Target, the non-specific lipid-transfer protein from Canna indica: MARNLVMMSMILILTAAAPRGSAVITCSQVYGALLPCVGYLQGGALDQRCCSGMKSLLAAARSTQDRRTTCSCVKTAAATTSGIDYGRASVLPGKCGVSIPFKISPNTDCSKIN
Starting design, a 64-residue minibinder: DEIERYKRLVRENPHASPKARKILDKIKEIIERAEKRGGEFSEEEEDQLEFLYELFEYEEREAA

Predicted complex (target, then binder):
């Protein structure tokens, strides 16, 4: 009885700690926020959900690890997506009123992000 | 497994948009390349597949 109660308590503690608002960035979270940007990068109109997503990710990425993970996810997306206009990629943060600590590029060195 | 996930997506989306079909083609290329090497996906390929599945779902929602 007591052993089962302790296991249930530990599970609840882990789940409560894991979903706090800015704990850990995952690539799934990055993609969900930034996929609205892909159309603009491929020559289409800028969807304002892109700007909202970028702002949300920057607010959530509070540690060096979060910023490096975000960089790595974006790097993978850039390397995998055909037809990206990298001129648009370079000006996109400015159009959304944000500053990001890395270039949107398949060649970014994410280990240099602090 | 990834082959079955790919086959299911193709079967469930017979009228996928042109953009979504290009995404499915890229997924197929990655899977086939891994199969030729003995079936193990590299870490890079796993990351690319995760991105492509997310992108496919997004493009299908936008086309609907």
Every structure and every verdict on binding below is computed from models; nothing here has been measured.

## Round 1: F51K

Position 51 lies on the binder's third helix. Would F51K be a gain or a loss for binding to the target?

Prediction: A loss, and a large one. In the starting design, F51 packs against the target's Y31, L35, A77 and T80. With K51 the model finds no dependable placement for the binder, so there are no new contacts to read. A likely reason is that a charged lysine is a poor substitute for an aromatic ring in a largely nonpolar patch. The starting design remains the running best.

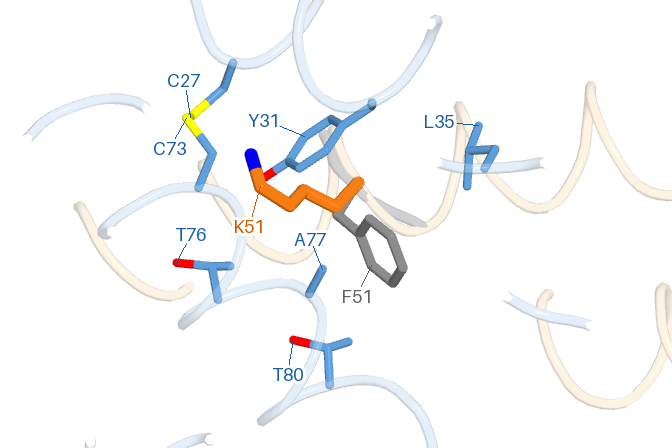
F51K in close-up, with the old side chain in gray, the new one in orange and target residues including Y31, L35, A77 and T80 in blue. In every panel, a dashed line is a polar contact in that particular model; a bond that most other predictions lack is treated as absent in the text.

## Round 2: K19Q with Y58L

K19 is on the binder's second helix and Y58 is on its third. Would you say the variant carrying both mutations is a gain or a loss for binding?

Prediction: Seemingly a loss, again a large one. K19 only grazes the target's Q42, while Y58 lies against L35 and P36. The double mutant has no trustworthy modelled pose. Leucine is nonpolar but lacks tyrosine's ring, which may matter beside P36, though this pair cannot show which mutation does the harm. The starting design is still the running best.

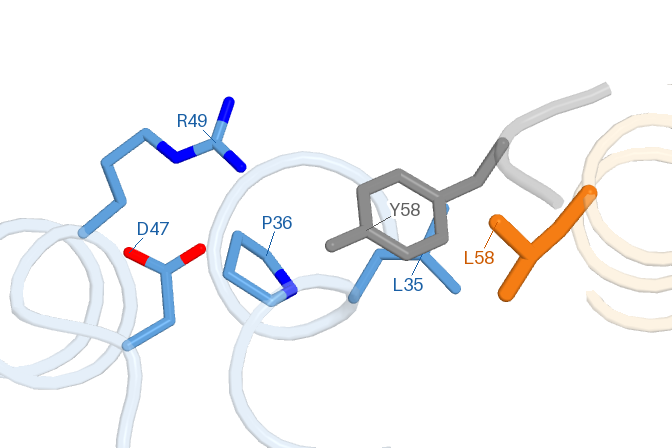
Y58L in close-up, with the target's L35, P36, D47 and R49.

## Round 3: Y58R

Does the Y58R variant represent an improvement in binding to the target?

Prediction: No, a marked regression. This time position 58 changes alone. Y58's packing on the target's L35 and P36 is not replaced by anything readable, because the model cannot place R58 with confidence. Arginine brings a positive charge to a spot where the target already has R49 nearby, so repulsion is a plausible contributor. The running best does not change.

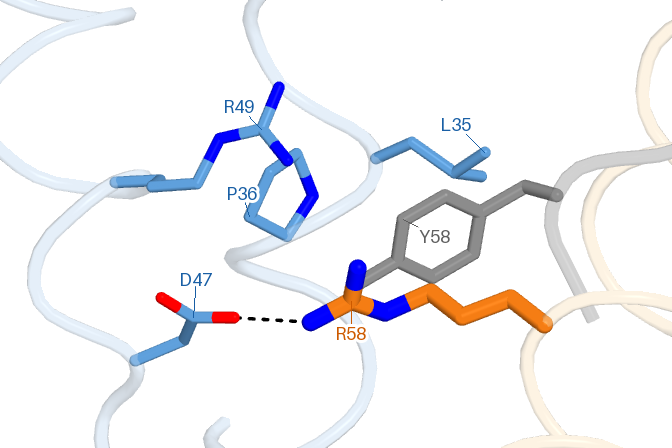
Y58R in close-up, with the target's L35, P36, D47 and R49.

## Round 4: Y58F

For a short answer: what is the expected effect of Y58F on binding?

Prediction: Expected to have no real effect. F58 packs on the target's L35 and P36, just as Y58 does. The two side chains differ only by tyrosine's hydroxyl, so the inference is that the aromatic ring does most of the work here. Since the variant is no better, Y58 stays and the starting design is carried forward.

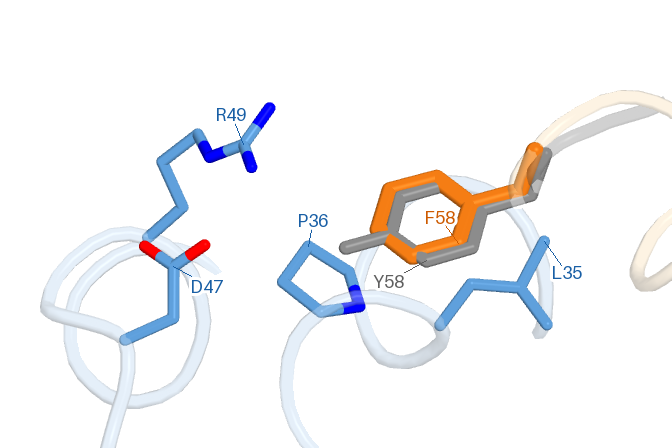
Y58F in close-up, with the target's L35, P36, D47 and R49.

## Round 5: Y58S

Would Y58S be a gain or a loss for binding to the target?

Prediction: A loss, and a large one. Y58 covers the target's L35 and P36; for S58 the model offers no reliable pose at all. Serine is small and polar, so it probably cannot fill the space the ring occupied. The starting design holds its place as the running best.

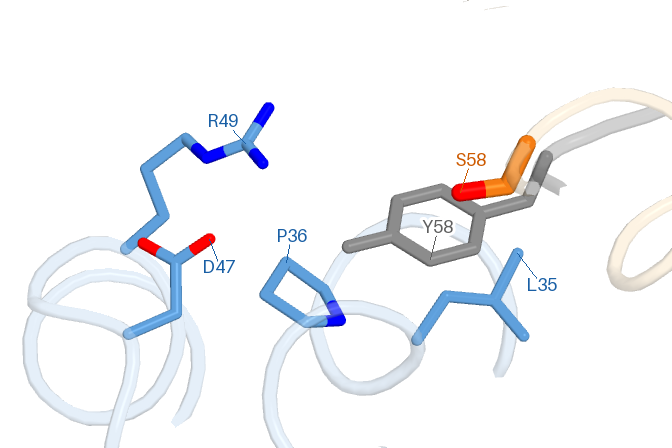
Y58S in close-up, with the target's L35, P36, D47 and R49.

## Round 6: F51Q with L55F

Both positions are on the third helix, one turn apart. Is the variant with these two mutations a gain or a loss for binding, in your view?

Prediction: Seemingly a loss, of plain rather than dramatic size. The binder settles in a different pose. Q51 now packs on the target's C27 and T76 and hydrogen-bonds to S72 and T76, where F51 had packed on Y31, L35, A77 and T80. F55 reaches C27, Y31, T76 and A77, where L55 had touched L35 and V38. The new contacts are numerous, so they do not by themselves explain the loss; nor can it be assigned to either mutation. The running best is unchanged.

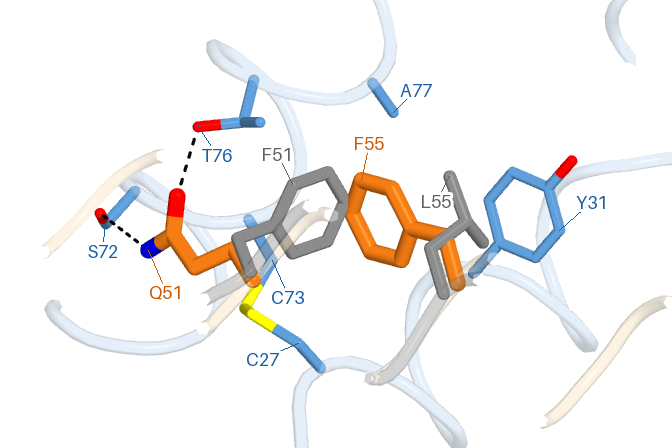
F51Q and L55F in close-up, the old binder laid onto the new pose, with the target's C27, Y31, S72, C73, T76 and A77.

## Round 7: F51Q

Now the first of those mutations stands alone. Does the F51Q variant represent an improvement in binding to the target?

Prediction: No, a severe regression. F51's packing on the target's Y31, L35, A77 and T80 gives way to a variant with no pose worth trusting. Glutamine carries no charge, so charge cannot be the whole problem at 51; its polarity and missing ring are the likelier faults. The starting design goes forward once more.

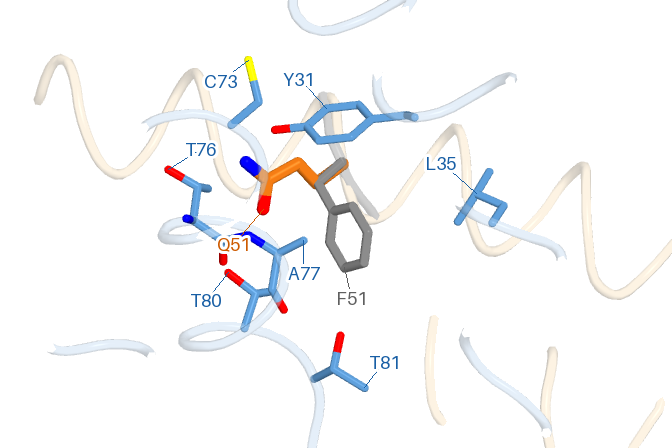
F51Q in close-up, laid onto the earlier design's pose, with target residues including Y31, L35, A77, T80 and T81.

## Round 8: D47N with Y58L

Here D47 is the binder's own residue, on its third helix, not the target's D47. What is the expected effect of this pair on binding?

Prediction: Expected to diminish binding greatly. The binder's D47 makes only slight contact with the target's Y31 and T76, while Y58 packs on L35 and P36. Neither new side chain has a dependable modelled position. Y58L has now appeared in two failing pairs, which hints that leucine is a poor stand-in for the ring, but it has not been tried alone. The running best stays as it was.

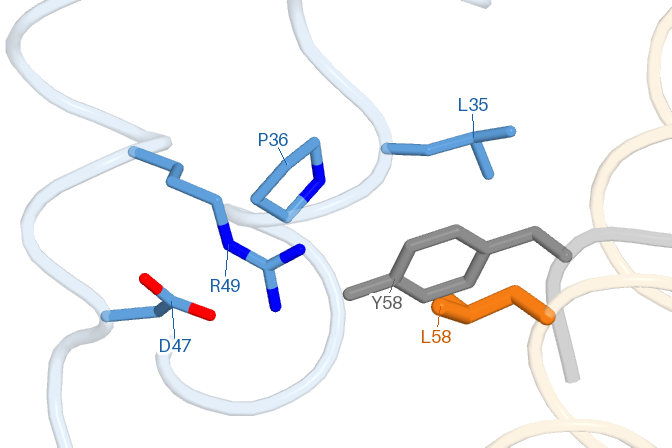
Y58L in close-up, with the target's L35, P36, D47 and R49.

## Round 9: F51Y with L55H

Would F51Y together with L55H be a gain or a loss for binding to the target?

Prediction: A gain, and a large one. Y51 keeps all of F51's packing, on the target's Y31, L35, A77 and T80, and adds a hydrogen bond to T81. H55 still packs on L35 but gives up V38. The extra hydrogen bond is a reasonable candidate for the improvement, since tyrosine keeps the ring and adds a polar group, but the two mutations are not separated. This variant, with Y51 and H55, becomes the running best.

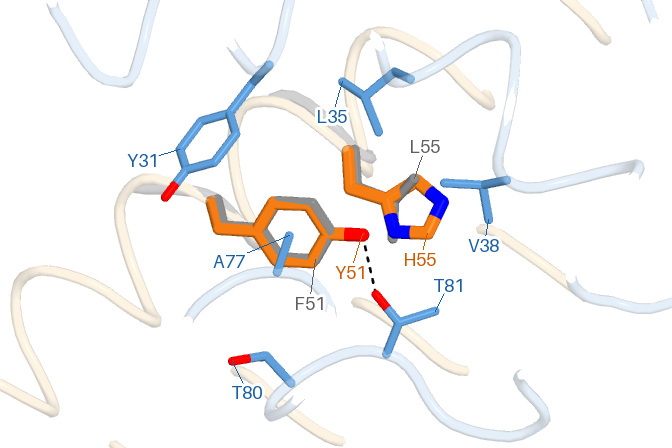
F51Y and L55H in close-up, with the target's Y31, L35, V38, A77, T80 and T81.

## Round 10: E54F with E62D

Both glutamates sit on the third helix. Would you call the variant with both changed a gain or a loss for binding?

Prediction: Seemingly a loss, of moderate size. E54 hydrogen-bonds to the target's S28 and packs on Y31; F54 packs on both but loses the hydrogen bond. D62 keeps E62's salt bridge with R49 and is no longer close to the like-charged D47 of the target. Elsewhere, E50 gains packing on Y31 and Y58 a hydrogen bond to R49. On balance these contacts do not account for the loss, and the blame cannot be divided. The Y51 and H55 design remains the running best.

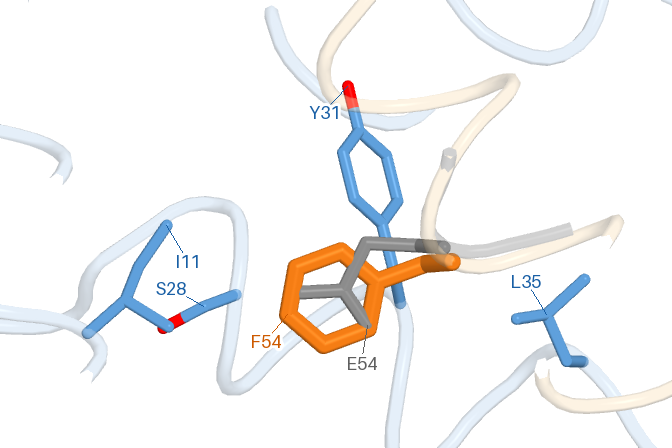
E54F in close-up, the old binder laid onto the new pose, with the target's I11, S28, Y31 and L35.

## Round 11: Y51E

Does the Y51E variant represent an improvement in binding to the target?

Prediction: No, a large regression. Y51 packs on the target's Y31, L35, A77 and T80 and hydrogen-bonds to T81. E51 leaves the model without a convincing pose. Like lysine before it, glutamate puts a charge where a ring had been, and this time the charge is negative, so either sign appears unwelcome. The running best keeps Y51.

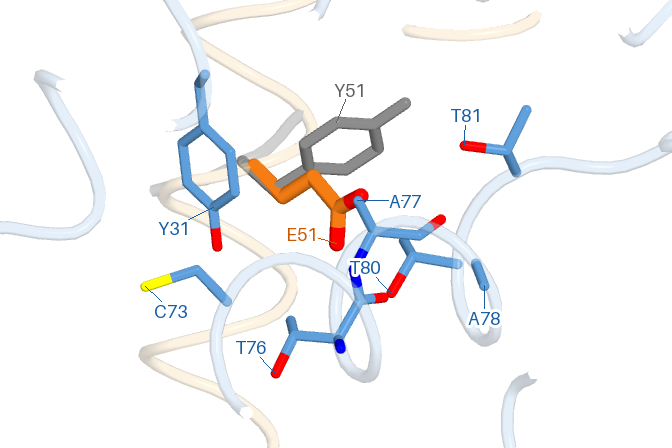
Y51E in close-up, laid onto the earlier design's pose, with target residues including Y31, T76, A77, T80 and T81.

## Round 12: E50R with Y51H

These are neighbors on the third helix. What is the expected effect of changing both on binding?

Prediction: Expected to diminish binding strongly. E50 sits lightly against the target's C27, S28 and Y31, while Y51 has its full set of packing contacts and the bond to T81. Neither R50 nor H51 can be placed reliably. Histidine does have an aromatic ring, but a smaller and more polar one, which may not fill the site; E50R, however, could share the blame. The running best is retained.

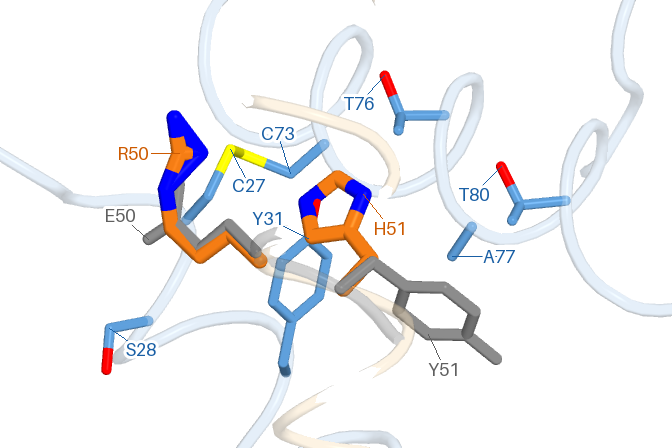
Y51H and E50R in close-up, laid onto the earlier design's pose, with target residues including C27, S28, Y31, A77 and T80.

## Round 13: Y51L with E54K

Would this pair be a gain or a loss for binding to the target?

Prediction: A loss, and a large one, although this variant does have a readable pose. L51 still packs on the target's Y31, A77 and T80 but loses L35 and the hydrogen bond to T81. K54 keeps a hydrogen bond to S28 but no longer packs on Y31, and E50 gains its own hydrogen bond to S28. Leucine is nonpolar yet cannot hydrogen-bond through its side chain, which fits the lost T81 contact; how much K54 adds to the damage is unknown. The running best does not move.

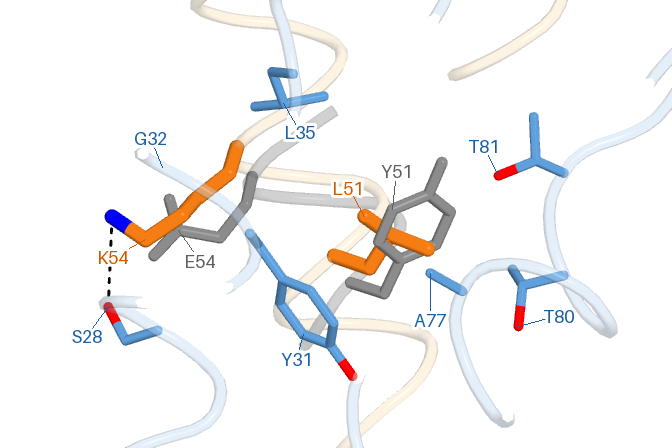
Y51L and E54K in close-up, with target residues including S28, Y31, L35, A77, T80 and T81.

## Round 14: E54D with Y58D

Two aspartates enter the third helix. Is this variant a gain or a loss for binding, as you see it?

Prediction: Seemingly a loss, and a heavy one. E54's hydrogen bond to the target's S28 and packing on Y31, and Y58's packing on L35 and P36, all give way to a variant without a credible pose. A short, charged side chain at 58 is a likely culprit, given that R58 and S58 failed alone, but E54D is not cleared. The running best carries on with E54 and Y58.

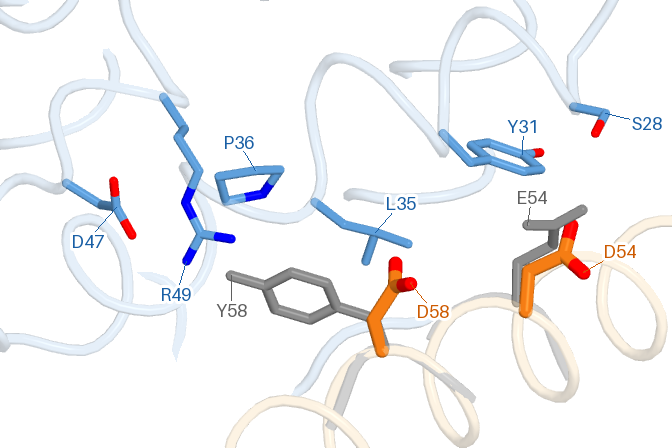
Y58D and E54D in close-up, laid onto the earlier design's pose, with the target's S28, Y31, L35, P36, D47 and R49.

## Round 15: E62Q

Does the E62Q variant represent an improvement in binding to the target?

Prediction: No, a moderate regression. E62 forms a salt bridge with the target's R49, despite lying near the like-charged D47. Q62 keeps only a hydrogen bond to R49, while E50 gains packing on Y31. The simplest inference is that uncharged glutamine loses the attraction between opposite charges, and that relief from D47 does not make up for it. E62 stays in the running best.

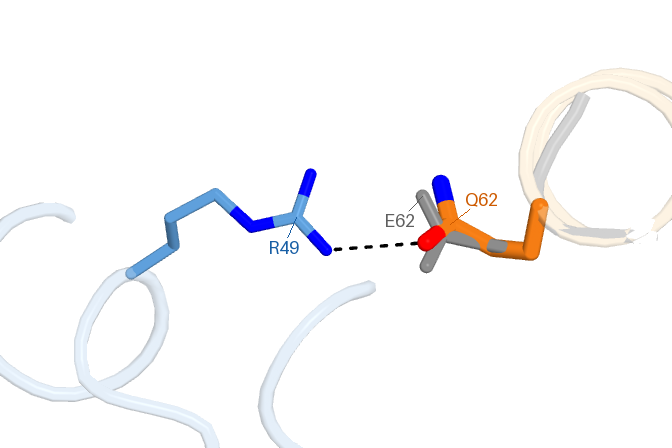
E62Q in close-up, with the target's R49.

## Round 16: E54M

What is the expected effect of E54M on binding?

Prediction: Expected to enhance binding, by a clear margin. E54 hydrogen-bonds to the target's S28 and packs on Y31. M54 gives up the hydrogen bond but packs on both residues, and E50 now packs on Y31 too. Methionine is nonpolar and flexible, so it probably suits the face of Y31 better than a charged glutamate does. This variant becomes the running best.

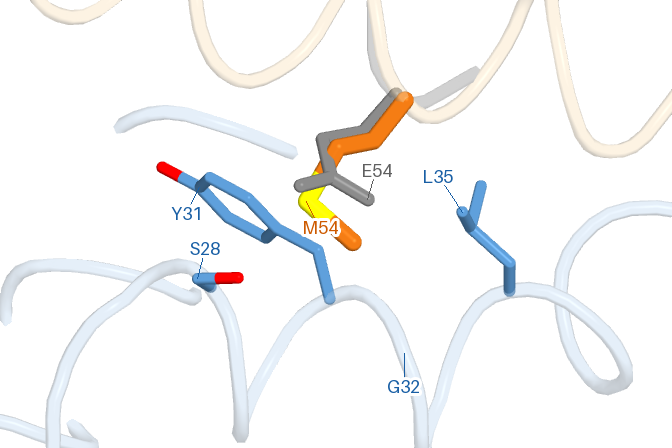
E54M in close-up, with the target's S28, Y31, G32 and L35.

## The design at the end

The overall best is the design from the last round. It carries F51Y, E54M and L55H, and is predicted to bind far better than the start: DEIERYKRLVRENPHASPKARKILDKIKEIIERAEKRGGEFSEEEEDQLEYLYMHFEYEEREAA

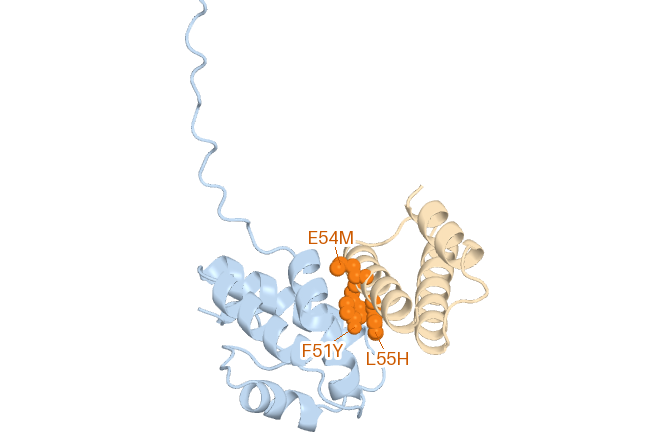
The whole final complex, target in pale blue and binder in pale orange, with the side chains that differ from the start as orange spheres.

## What this target wants from a binder

The predictions favor a third helix that lays a mostly nonpolar face on the target, with polar contacts at its edges. Position 51 carries much of it: it wants a large aromatic side chain near Y31, A77 and T80, and tyrosine, which also hydrogen-bonds to T81, appears in the best design. Lysine, glutamine and glutamate each fail there alone; leucine and histidine fail only in pairs, so the case against them is weaker.

Position 58 wants an aromatic ring against L35 and P36. Phenylalanine matches tyrosine in the starting design, but in the final model Y58 also hydrogen-bonds to R49, so that equivalence may not hold there. Arginine and serine are to be avoided, and probably leucine and aspartate.

Position 54 favors methionine over glutamate, beside S28 and Y31. Phenylalanine makes similar contacts but was tried only alongside E62D, so its own worth is open. Position 62 favors glutamate, whose negative charge pairs with R49. Histidine at 55 is part of the best design, but its separate contribution is unknown.